Shaping a nanobody against a clostridial DUF1292 protein

Binding this site on a DUF1292 domain-containing protein from Clostridiaceae means meeting several kinds of chemistry at once. Acidic side chains and a polar loop lie beside a helix that mixes hydrophobic, amide and basic groups, and any polar group that a binder buries needs a partner to replace water. All structures and effects on binding described here are computed, not measured.

Target: MKTNKLITVVNESGKKVDLELIDIVKMDGNEYVIVGPEDSNEAYAYKTVIKNGETEYLSVGQGEEFKKVLQKYNQH

Starting nanobody: QVQLVESGGGLVQAGGSLRLSCAASGLTISSYNMGWFRQAPGKEREFVAAIYSDGFTVYADSVKGRFTISRDNSKNTQYLQMNSLKPEDTAVYYCAANSGIFRRNGRYVDYWGQGTQVTVSS

Here is the predicted structure of the unmutated complex.
Amino acid sequence: MKTNKLITVVNESGKKVDLELIDIVKMDGNEYVIVGPEDSNEAYAYKTVIKNGETEYLSVGQGEEFKKVLQKYNQH
Amino acid sequence: QVQLVESGGGLVQAGGSLRLSCAASGLTISSYNMGWFRQAPGKEREFVAAIYSDGFTVYADSVKGRFTISRDNSKNTQYLQMNSLKPEDTAVYYCAANSGIFRRNGRYVDYWGQGTQVTVSS
Repeated sequence: MKTNKLITVVNESGKKVDLELIDIVKMDGNEYVIVGPEDSNEAYAYKTVIKNGETEYLSVGQGEEFKKVLQKYNQH
Repeated sequence: QVQLVESGGGLVQAGGSLRLSCAASGLTISSYNMGWFRQAPGKEREFVAAIYSDGFTVYADSVKGRFTISRDNSKNTQYLQMNSLKPEDTAVYYCAANSGIFRRNGRYVDYWGQGTQVTVSS
């Protein structure tokens, strides 16, 4: 059995959702998680931020920052 | 009924060039993210290149600078221009169409072509 790592993010509607971790990308001094729904080709990127000792995930949107993350992901 | 049909594969000497085509029917390529994967014998299928619906292109490091993905929406066809070919480029090349992102392993791709063989001799 393969155990999928799930992380919890707050989506654009303000709702907490659990998404499968696809990969972690380090770029320009930042760390990003690429996540998506299980069994889906949809994907999103979140920047990982440590605030007061807690991990927070900030959406990078679907614009240029997301494309840079995707480009780094596919280059591996 | 969706079909992706690759052509343009063959045998070529190292340093040579080939252009692969993928003609689509049953879908409009301008509405999809289009890509190429390849699979060598005994290896897993791997990502080669993609052209996203907004024109954004991405390449695997192993082919960057040598391969160019493009499309012609009026012919509903995408292309892979492969220059400076090396023996390690030998593989079956697959056209892919996807509504979401392309993962490195090709999981959850919406449609696959049947593949075209590229063989690069030393």

Residues are numbered sequentially along each chain, without an antibody numbering scheme. At the outset, the nanobody's CDR3 spans the target's strand residues E20 to D23, the loop around N41 and the helix bearing L70, while CDR2 and the framework lie along that helix. Each variant is made from, and compared with, the best design so far, called the working design.

The first variant, V109->I in CDR3, is expected to be a stronger binder. Neither side chain makes steady contact with the target, although framework D61 gains a backbone hydrogen bond to target Q75. Any benefit of the extra carbon is presumably indirect. I109 enters the working design.

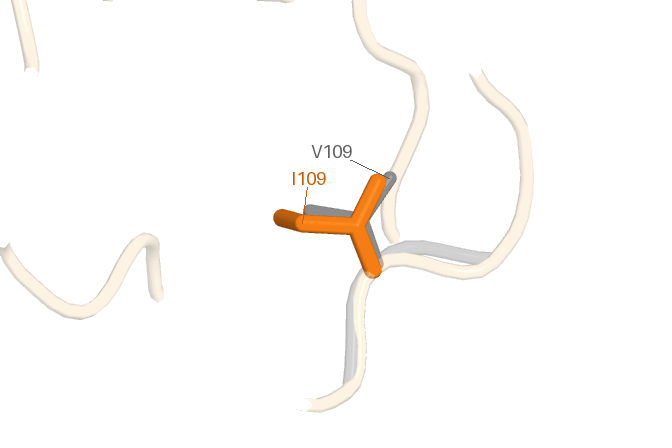
V109->I, with no target residue near enough to draw; close-ups show the old side chain in gray, the new in orange and target residues in blue. In every panel, a dashed line is a polar contact in that particular model; the text follows the consensus of the predictions, so the two can differ.

Combining T57->R in CDR2 with Y108->W in CDR3 is predicted to impair binding severely. T57 only grazes target Q71, but Y108 lies against the target's D39, S40 and N41, hydrogen bonding to D39 and, through its backbone, to N41. The variant has no reliable pose. Tryptophan may fit this polar loop badly, but the arginine could also be responsible.

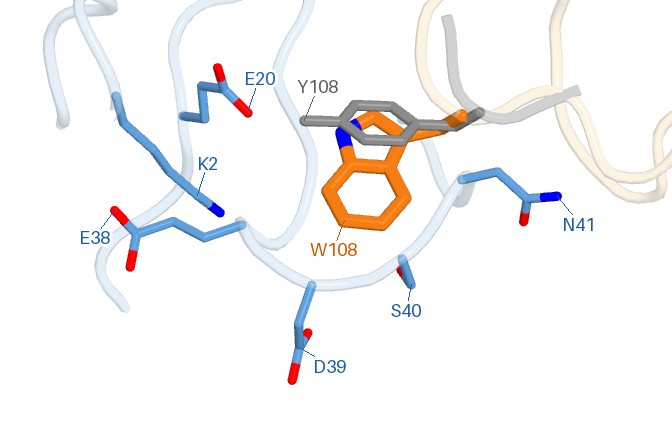
Y108->W beside target D39, S40 and N41.

With F56->W in CDR2 and I101->L in CDR3, predicted affinity falls sharply. F56 rests on target K67, L70 and Q71, while I101 contacts target A43 and L70 and pairs its backbone with N41. The model cannot place the variant with confidence. Both edits keep hydrophobic character, which suggests that shape matters at one or both positions.

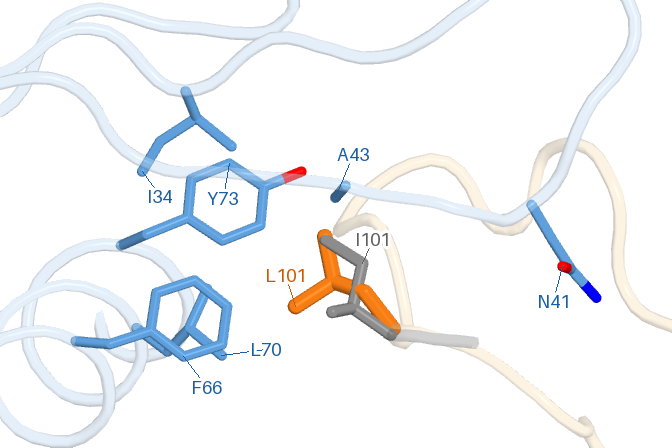
I101->L among target residues including N41, A43 and L70.

F102->T in CDR3 gives a much poorer predicted binder. F102 engages the target only through a backbone hydrogen bond to N74, which threonine could in principle make too, yet no dependable complex emerges. The ring may support the conformation of CDR3.

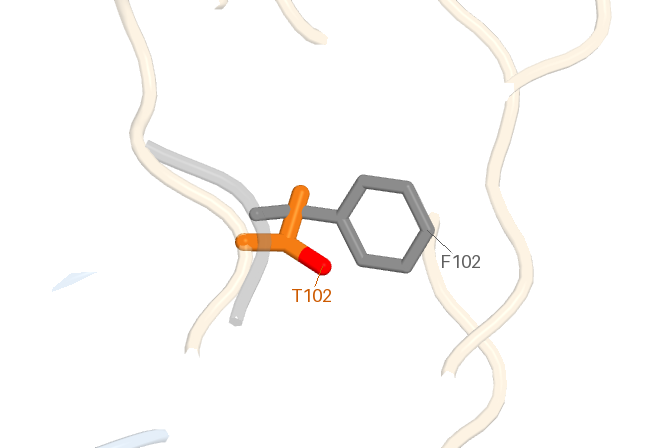
F102->T, with no target residue near enough to draw.

The pair F56->Y and F102->I is expected to reduce affinity greatly. One edit adds a hydroxyl to the ring lying on the target helix, and the other replaces the ring at 102 with a branched aliphatic group. The pose becomes uncertain. Since changing F102 alone can have this effect, little can be concluded about Y56.

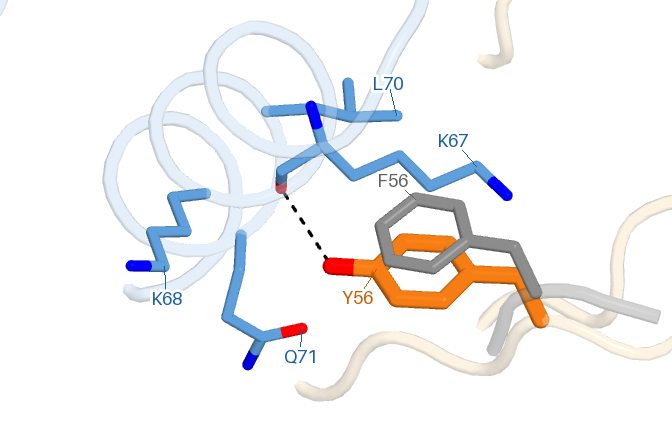
F56->Y beside target K67, L70 and Q71.

D110->S in CDR3 is expected to be a far weaker binder. Serine retains the hydrogen bond to target N41, while the backbone bond from binder D61 to target Q75 disappears. These contacts hardly explain so large a drop, so the carboxylate may have a further role.

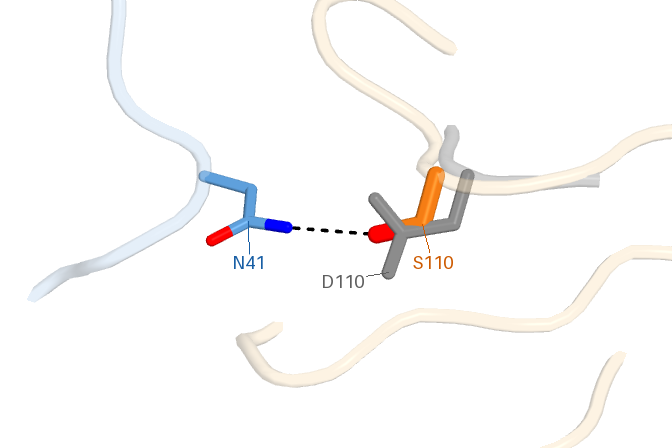
D110->S next to target N41.

R104->P in CDR3 is predicted to impair binding badly. The arginine forms a salt bridge with target D23, lies against Y73 and H76, and makes hydrogen bonds with Y73 that involve both backbones. Proline has no charge or backbone NH and restricts the loop, any of which could explain why no credible pose remains.

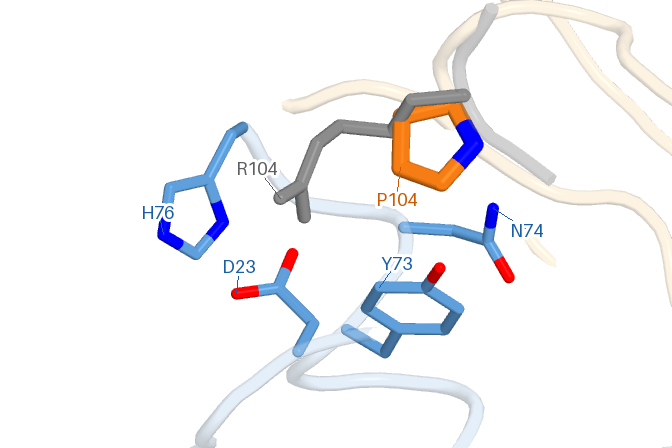
R104->P near target D23, Y73 and H76.

Predicted affinity rises with Y52->W and Y59->F, both in CDR2. Y52 scarcely reaches target L70, whereas the larger indole packs against it, a reasonable match for a leucine. Position 59 only brushes target N74 and Q75 with either ring. This variant does not separate the two edits, and both are carried forward.

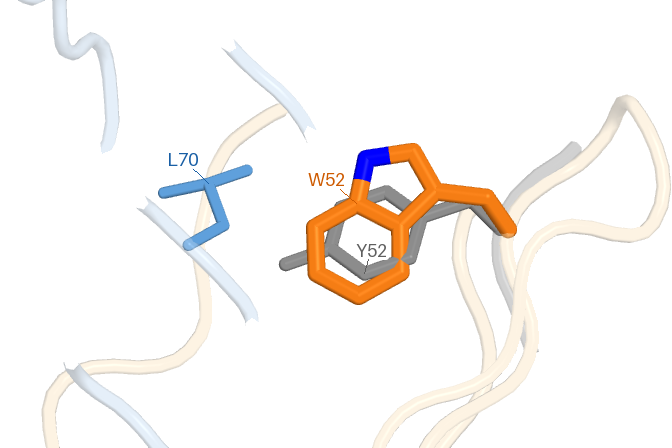
Y52->W beside target L70.

S99->R in CDR3 is expected to enhance affinity. Serine hydrogen bonds to target N41, while arginine makes only glancing contact with it, so the contacts do not account for the gain. A positive charge may suit this acidic target at longer range. R99 joins the working design.

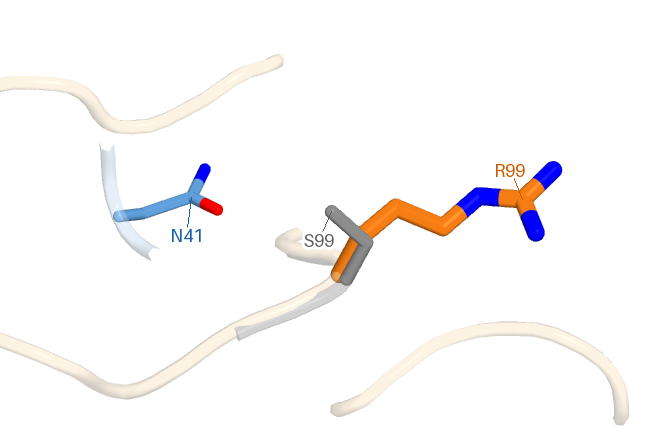
S99->R near target N41.

R103->V in CDR3 makes a far poorer predicted binder. R103 forms a salt bridge with target E20, lies on I22 and hydrogen bonds to the backbone of S40. The valine variant has no well-defined pose, probably because a short, nonpolar side chain cannot replace arginine's reach and charged tip.

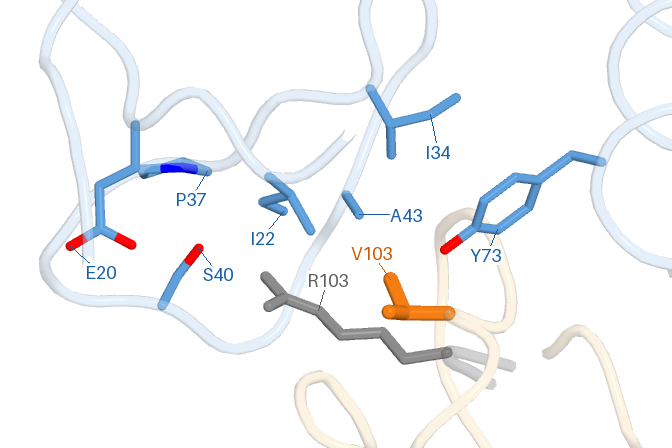
R103->V near target E20, I22 and S40.

D110->Q is expected to reduce affinity. The longer, neutral side chain loses the hydrogen bond to target N41 and finds no other steady contact. Serine keeps that bond and is still disfavored, so the missing negative charge, common to both variants, is a plausible cause.

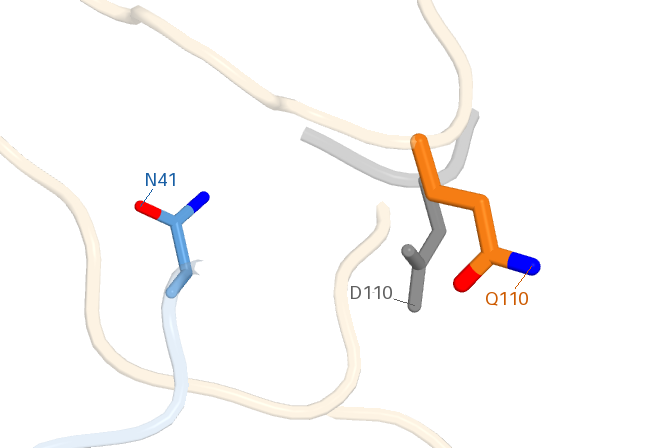
D110->Q next to target N41.

The reversion W52->Y leaves predicted affinity essentially unchanged. Contact with target L70 becomes marginal again, and binder T57 loses a backbone hydrogen bond to target Q71. The indole's packing thus seems to add little in this background, which cautions against crediting it with the earlier gain. The working design keeps W52.

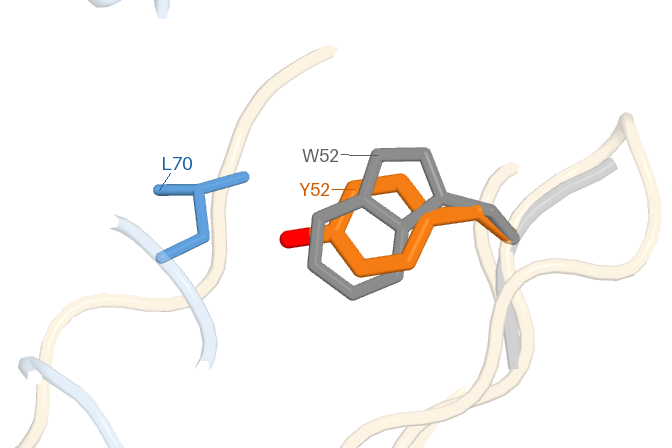
W52->Y beside target L70.

Together, D54->F in CDR2 and R104->Q in CDR3 are predicted to impair binding heavily. Each removes a salt bridge, the first with target K67 and the second with target D23, and the variant cannot be positioned reliably. Charge pairing is a likely explanation, though the loss cannot be apportioned between the edits.

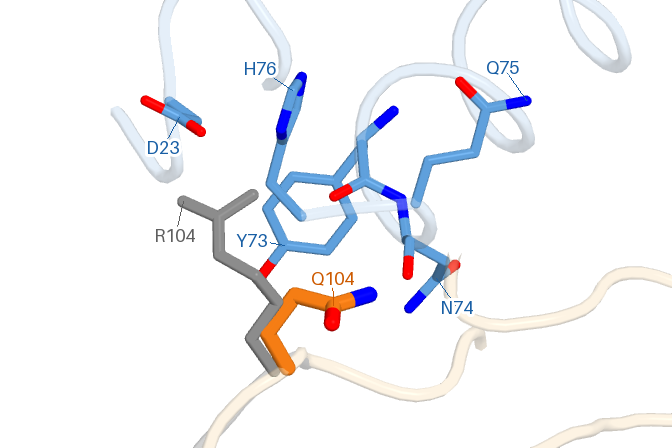
R104->Q, with the variant laid onto the earlier design's pose, near target D23, Y73 and H76.

With F102->Y, predicted affinity drops steeply. Tyrosine keeps the ring and could keep the backbone bond to target N74, but the binding mode is again uncertain. Target contacts do not explain this. Taken with the threonine and isoleucine variants, it suggests that the loop needs both the shape and the nonpolar character of phenylalanine.

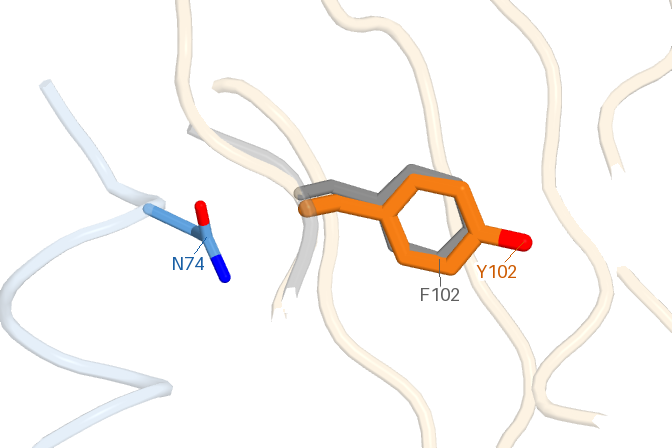
F102->Y near target N74.

D54->T is expected to be a much weaker binder. Neutral threonine cannot replace aspartate's salt bridge with target K67, and no convincing pose is found. This single edit, consistent with the variant containing F54, points to a need for negative charge here.

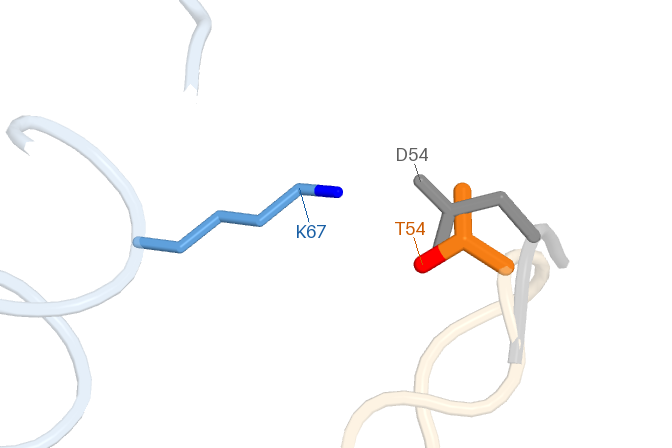
D54->T next to target K67.

I101->M is a poorer predicted binder. Methionine keeps the contacts with target N41, A43 and L70 and also reaches I22, I34 and Y73. However, binder F56 loses its packing on target L70, and binder R103 its hydrogen bond to target S40. The longer side chain appears to gain contacts at its neighbors' expense.

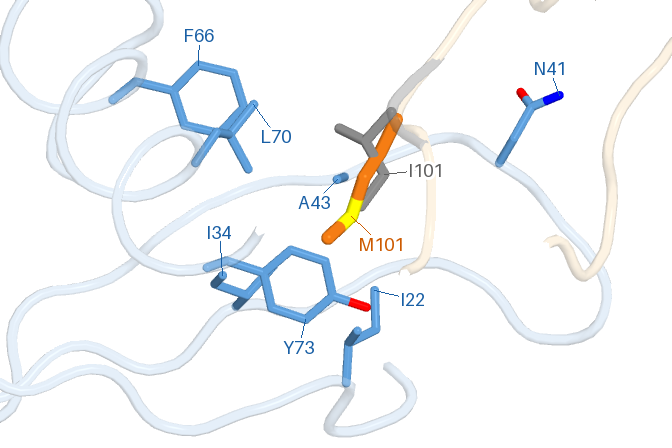
I101->M among target I22, I34, A43, L70 and Y73.

The best design overall carries Y52->W, Y59->F, S99->R and V109->I. It is expected to be a far stronger binder than the starting nanobody, and its interface is predicted with confidence.

Final nanobody: QVQLVESGGGLVQAGGSLRLSCAASGLTISSYNMGWFRQAPGKEREFVAAIWSDGFTVFADSVKGRFTISRDNSKNTQYLQMNSLKPEDTAVYYCAANRGIFRRNGRYIDYWGQGTQVTVSS

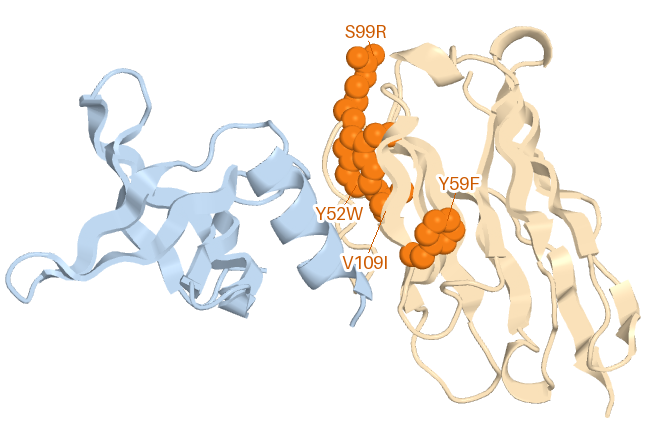
The final complex, with the target pale blue, the binder pale orange and side chains that differ from the start as orange spheres.

The predictions favor a binder that answers the target's charges, with R103 facing E20, R104 facing D23 and D54 facing K67. The target loop around N41 is met by hydrogen bonds from binder N98, Y108 and D110 and from the CDR3 backbone, with aspartate preferred at 110. Target L70 is covered by hydrophobic side chains, where isoleucine at 101 is favored over methionine, F56 is best left alone on limited evidence, and either tryptophan or tyrosine serves at 52. Phenylalanine is preferred at 102 although only its backbone engages the target. The predicted gains come from positions at the margins of the interface. The changes to avoid are neutralizing the salt bridges or D110, replacing F102, and lengthening a central side chain simply to add contacts.